# Side-chain changes in a minibinder against a Bacillota catalase

The starting design was a 79-residue minibinder that laid three helices against a largely helical site on a catalase from Bacillota. The target sequence may be just one domain of that protein.

Target: MPWTATYIQAKGDPLADLYEDIAAEEKARATYQWLIDMTDDVDLQDSLKFLREREIVHALRFKESVQIIIDEREQKRVF

Starting binder: DIISSAKRIAAKGDDSSEMARQMAKVVRYFRENRSKANARVARRGEPASGLDMLLRFLLRMFARNVSREDAAEIERLIQ

Here is the predicted structure of the unmutated complex.
Amino acid sequence: MPWTATYIQAKGDPLADLYEDIAAEEKARATYQWLIDMTDDVDLQDSLKFLREREIVHALRFKESVQIIIDEREQKRVF
Amino acid sequence: DIISSAKRIAAKGDDSSEMARQMAKVVRYFRENRSKANARVARRGEPASGLDMLLRFLLRMFARNVSREDAAEIERLIQ
């Protein structure tokens, strides 16, 4: 039986929280990009790029944590 | 706690003071150039209030990653 969002919500509160955090970081990254595209001021663009980089790193770290949890759950289910 | 650990890992390497300094530059720019920024938003076909909403979203996300004191200072700059 394939995994569904309903099944995950019933058993995995940490995964739901992490996916929410990832979505927020991706929205922030996209918003910084939108502002960068809107201006031609290089100094402002550099400030926005610096802030965007932190959101990219944050999202990456949250995705790594998701994978760790998935791997742990898959390993236990095999046995 | 896995969620607490994931948040600590995601924030690793953050420089809160530098992030606050860069966000202050962004906020000051859009305050000082509001008419120009709003005109650019309109030319892209977006509502005029959209810029303010995006900046408030970014500040909320930003406050999650910096000190309360730095976040409060930036909120005052927006007022």

The binder's first helix rested on target L18 and F62, and the following loop reached target R54 and H58. Helix 2 ran along a hydrophobic stretch from target L51 to W34, while helix 3 covered target A24, A28 and T31. All structures and outcomes here came from computation, not from experiment. Each variant was compared with its parent, the best design up to that point.

## L54K

Binder L54, in helix 3, lay against target T31 and W34. For the L54K variant, the predicted strength of binding grew, and it became the parent.

Lysine kept both neighbours, and binder F57 gained target T31, although binder V41 lost target W34 and binder F62 lost target L51. Lysine's long stem may have preserved the packing while its charged tip faced water.

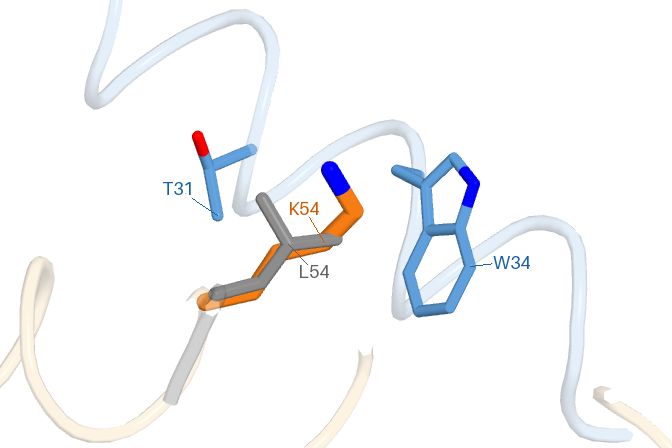
L54K beside target T31 and W34, with the old side chain gray, the new one orange and target residues blue. These views use one predicted model apiece and draw its polar contacts as dashes; only those that persist from model to model count as bonds in the text.

## Q22T and R40T

In helix 2, Q22 hydrogen-bonded to target S47, while R40 bonded to the backbone of target M38 and formed a salt bridge with target D40. Per the model, the pair probably did not alter affinity, so the parent stayed.

The shorter threonines kept the packing but lost those polar links. New bonds from binder K25 to target D43 and S47 may have compensated.

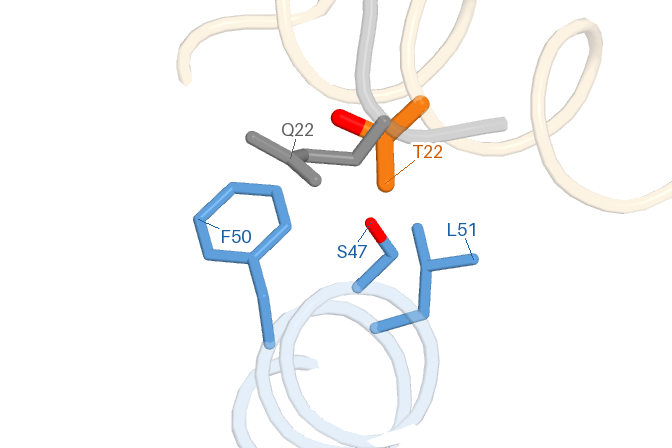
Q22T with target S47, F50 and L51.

## V26I

V26, in helix 2, sat against target L44 and L48. With V26I, the modelled binder ended up binding about as well as before, and the change was not kept.

Isoleucine held the same leucines and also reached target S47. There seemed to be room for an extra methyl group but little reward for it.

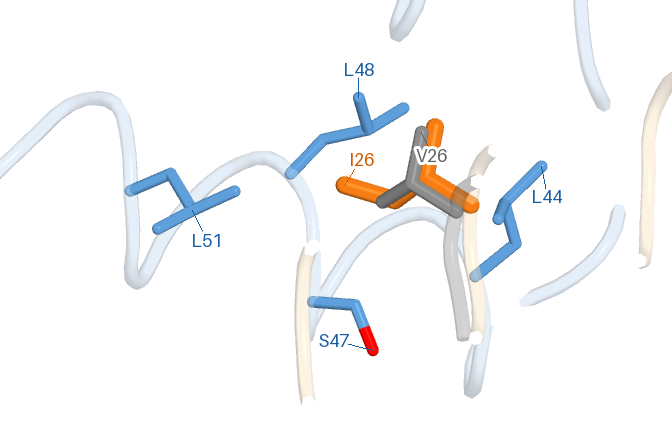
V26I among target L44, S47, L48 and L51.

## D14S and V41R

Loop residue D14 made a salt bridge to target R54 and a hydrogen bond to target H58, while V41 in helix 2 touched target M38. This variant showed far poorer predicted binding and was dropped.

Serine had no lasting contact, while arginine touched target W34 and M38. Binder D15 took over the bridge to target R54, apparently without making up the loss. This variant alone could not divide the blame.

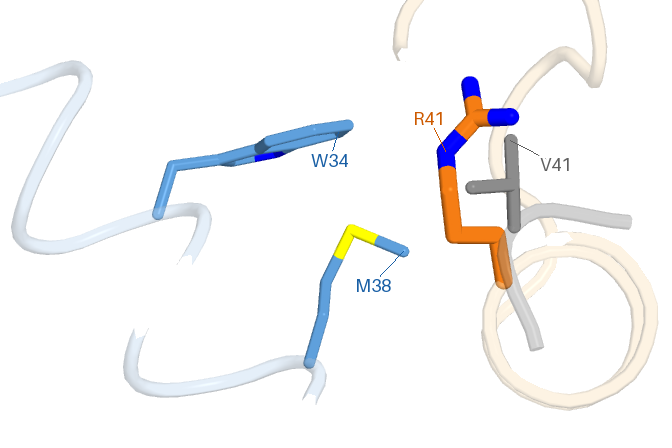
V41R next to target W34 and M38.

## K12D and Y29R

The backbone of loop residue K12 hydrogen-bonded to target R61. Y29, in helix 2, bonded to target T39 and leaned on target D41 and L44. Carrying both changes, the binder was predicted to bind much like the parent, which stayed.

R29 formed salt bridges with target D41 and D43, and the D12 backbone bonded to target R54 and R61. Losses elsewhere, including the bridge from binder R64 to target D21, may have cancelled these gains.

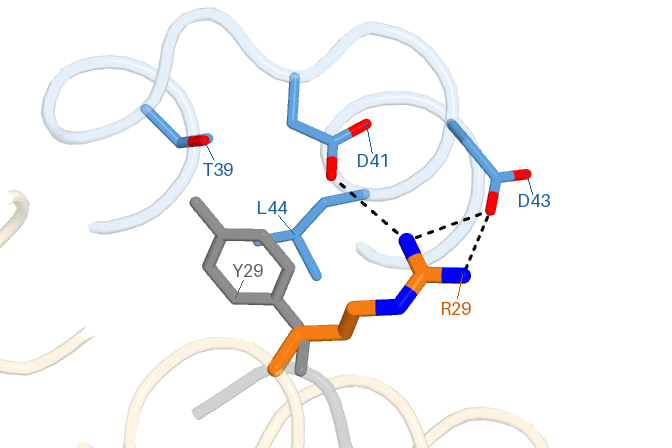
Y29R with target T39, D41, D43 and L44.

## D14S

Here only D14, the loop's link to target R54 and H58, was changed. With D14S, the binder was expected to bind the target less readily, and the parent stayed.

Serine only grazed those residues, and being neutral it could not replace the salt bridge. The drop was smaller than with D14S and V41R together, suggesting that V41R had added a cost in that pairing.

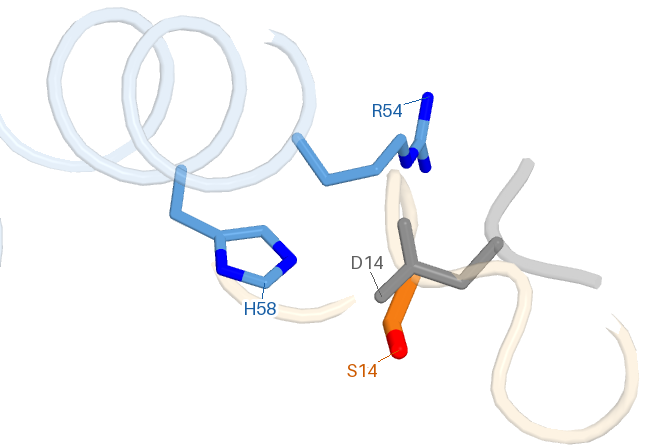
D14S near target R54 and H58.

## D14A

The same aspartate, paired with target R54 and H58, became alanine. For this variant, the computed strength of binding shrank, so D14 remained.

Alanine made no stable contact, and helix 1 lost its hold on target D17, L18 and F62 through binder I3 and A6, while gaining contacts elsewhere. The aspartate may therefore have helped position that helix.

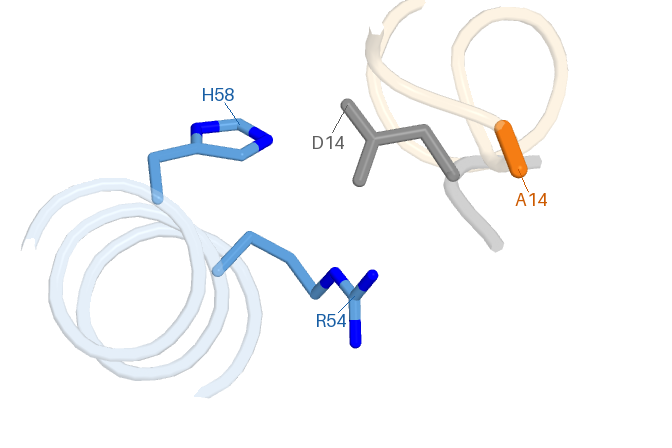
D14A near target R54 and H58.

## A6Q

A6, in helix 1, rested against target F62. According to the model, A6Q probably lowered affinity, and it was set aside.

Glutamine traded that contact for a hydrogen bond to target S65, and binder D14 lost its hold on target H58. A small side chain likely let this helix sit closer.

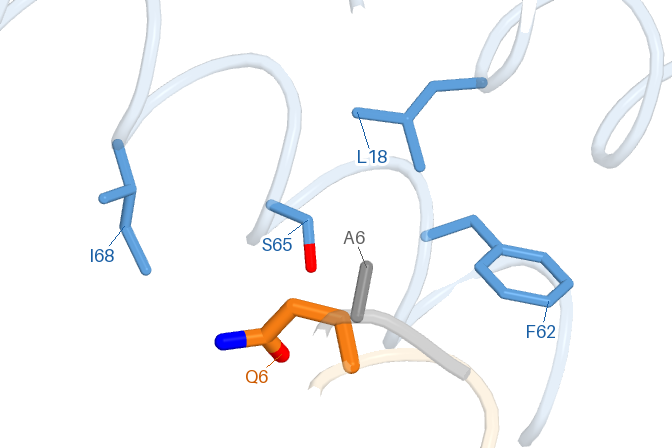
A6Q with target L18, F62, S65 and I68.

## E46M and L51I

Loop residue E46 lay against target W34, while binder L51 in helix 3 only brushed target W34, L35 and M38. As for this pair, the binder ended up binding about as well as before in the model, and neither change was kept.

Both new side chains touched target W34. More hydrophobic surface around that ring apparently added little.

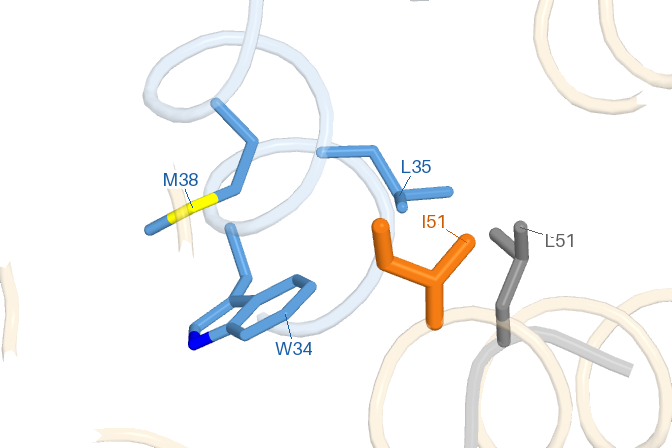
L51I beside target W34, L35 and M38.

## I2F and A37V

I2, in helix 1, made only glancing contact with target P14 and I69, as did A37 in helix 2 with target M38. The variant showed better predicted binding, and both changes passed into the parent.

F2 settled against target S65, I68 and I69, while V37 still hardly reached target M38. The aromatic ring covering a hydrophobic patch seemed the likelier cause, but helix 2 also gained contacts with target L48 and W34, and neither change was tested alone.

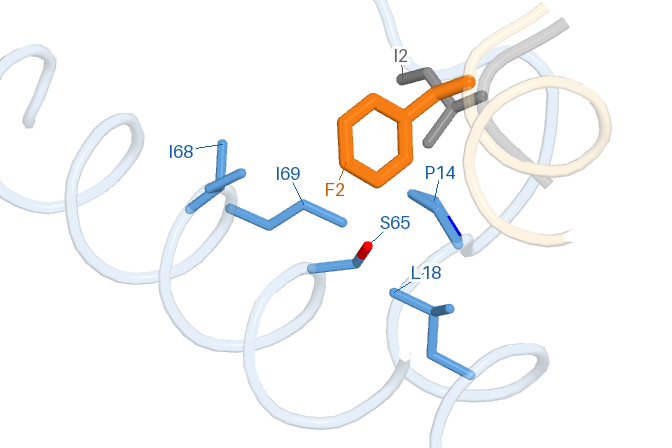
I2F with target P14, L18, S65, I68 and I69.

## L58I

Binder L58, in helix 3, touched target A28, T31 and Y32. Carrying L58I, the binder was predicted to be about as strong as the parent, so leucine stayed.

Isoleucine exchanged target A28 for target L35, which looked like an even trade of hydrophobic contact.

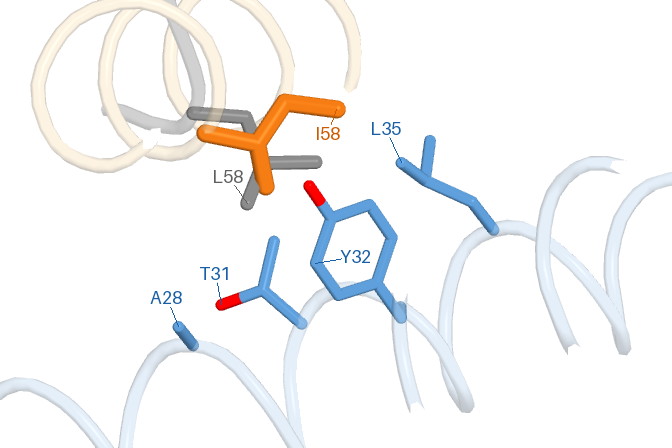
L58I among target A28, T31, Y32 and L35.

## A10W and K25L

A10, in helix 1, nestled against target H58 and F62, with its backbone bonded to target R61. K25, in helix 2, formed a salt bridge with target D43. With both changed, the modelled binder bound far less readily and was discarded.

Tryptophan touched only target R61, leucine found no steady partner, and binder F2 lost target S65 and I69. Bulk at position 10 plausibly displaced helix 1, though the lost salt bridge may also have mattered.

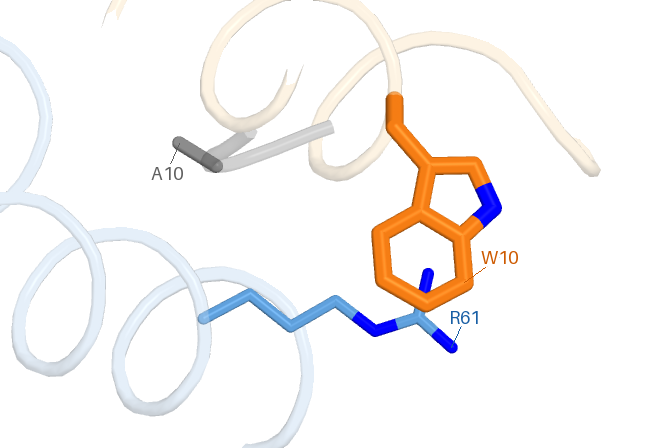
A10W beside target R61, with the old binder laid onto the new pose.

## D14T

In this parent, D14 still bonded to target R54 and H58. For the D14T variant, predicted binding strength fell, and the change was not kept.

Threonine held no steady contact, and the backbones of binder I9 and A10 lost their bonds to target R61. Serine, alanine and threonine all lacked the carboxylate, making its loss the likely common cause.

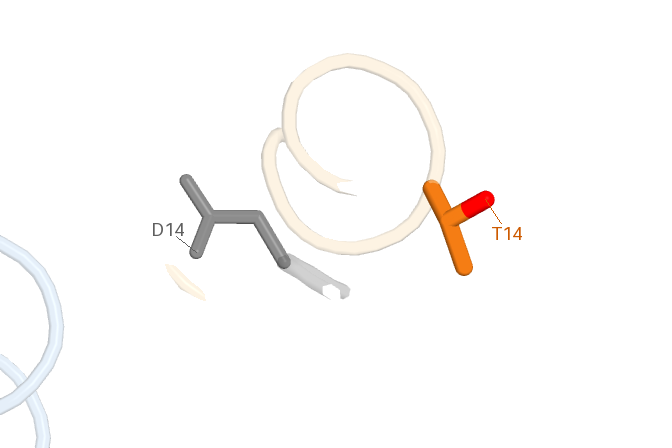
D14T, with the old binder laid onto the new pose and no target residue close enough to draw.

## Y29F

Binder Y29 lay across target T39, D41 and L44. Per the model, Y29F probably left affinity unaltered, and tyrosine stayed.

Phenylalanine kept target D41 and L44 but lost target T39. The hydroxyl thus seemed dispensable, consistent with the earlier tolerance of arginine here alongside K12D.

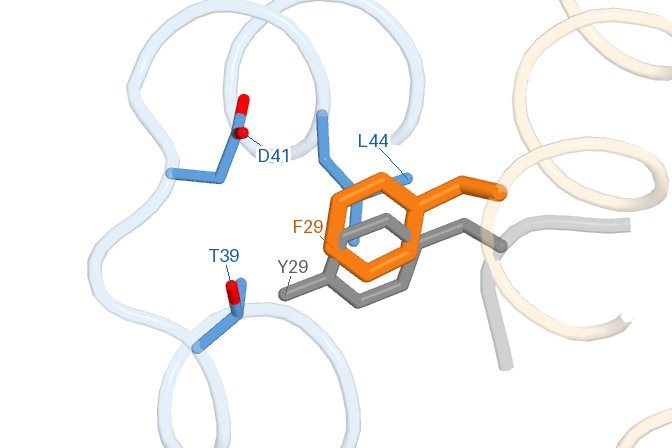
Y29F with target T39, D41 and L44.

## I3Y and A10H

In helix 1, I3 touched target P14, D17 and L18, and A10 sat against target H58 and F62. With this pair, the binder ended up binding worse in the prediction, so the parent stayed.

Tyrosine kept target P14 but traded the others for target I69. Histidine, like tryptophan, touched only target R61, and nearby backbone bonds to that arginine disappeared. This again suggested crowding at position 10, although neither change there was isolated.

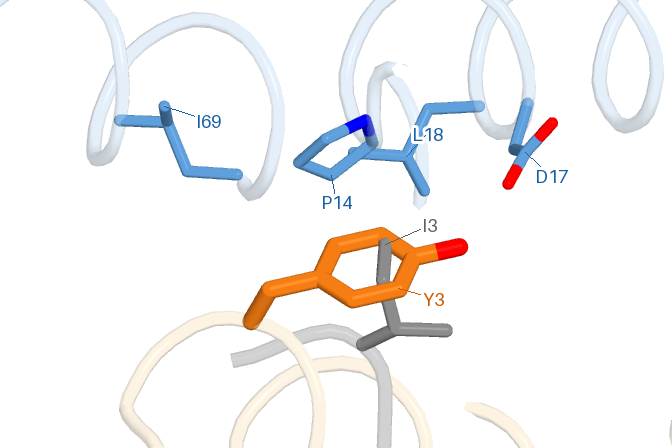
I3Y with target P14, D17, L18 and I69.

## N65Y

Binder N65, in helix 3, had no lasting contact with the target. The N65Y variant showed better computed binding and was kept.

Tyrosine hydrogen-bonded to target E25 and lay against both it and target H58. It probably spanned a gap that asparagine could not, offering a ring for packing and a hydroxyl for bonding.

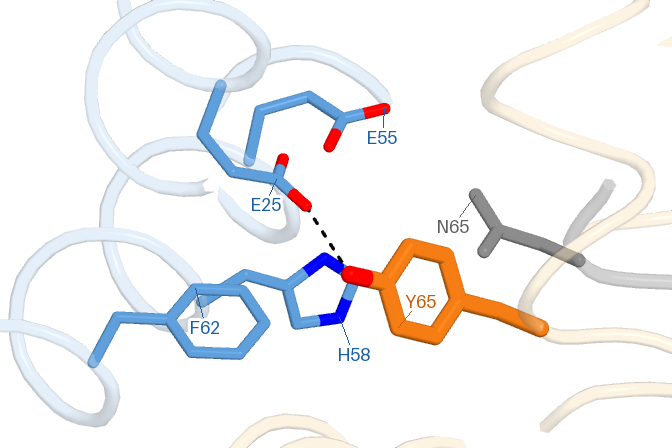
N65Y with target E25, E55, H58 and F62.

## The design with I2F, A37V, L54K and N65Y

This was the best design overall, predicted to bind far better than the start, and its interface was modelled with confidence.

Final binder: DFISSAKRIAAKGDDSSEMARQMAKVVRYFRENRSKVNARVARRGEPASGLDMKLRFLLRMFARYVSREDAAEIERLIQ

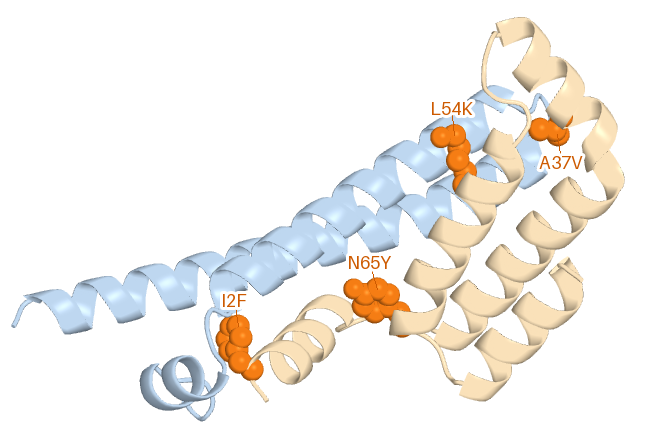
The whole final complex, with the target pale blue, the binder pale orange and side chains that differ from the start as orange spheres.

## What this target wanted

The predictions favored a broad hydrophobic face, with binder M19, M23, V26 and F30 along target F50, L51, L48, L44 and L35, and binder F57, L58 and M61 around target A28. They also favored lysine at binder position 54, tyrosine at 65 and, less certainly, phenylalanine at 2.

Binder positions 22, 26, 29, 40, 46, 51 and 58 tolerated the changes tried without predicted gain, even where new salt bridges formed.

The model was most demanding around target R54, H58 and F62. There it favored aspartate at binder position 14 and alanine at 6 and probably 10. The changes to avoid were neutral replacements for that aspartate and larger side chains where helix 1 lay closest to the target.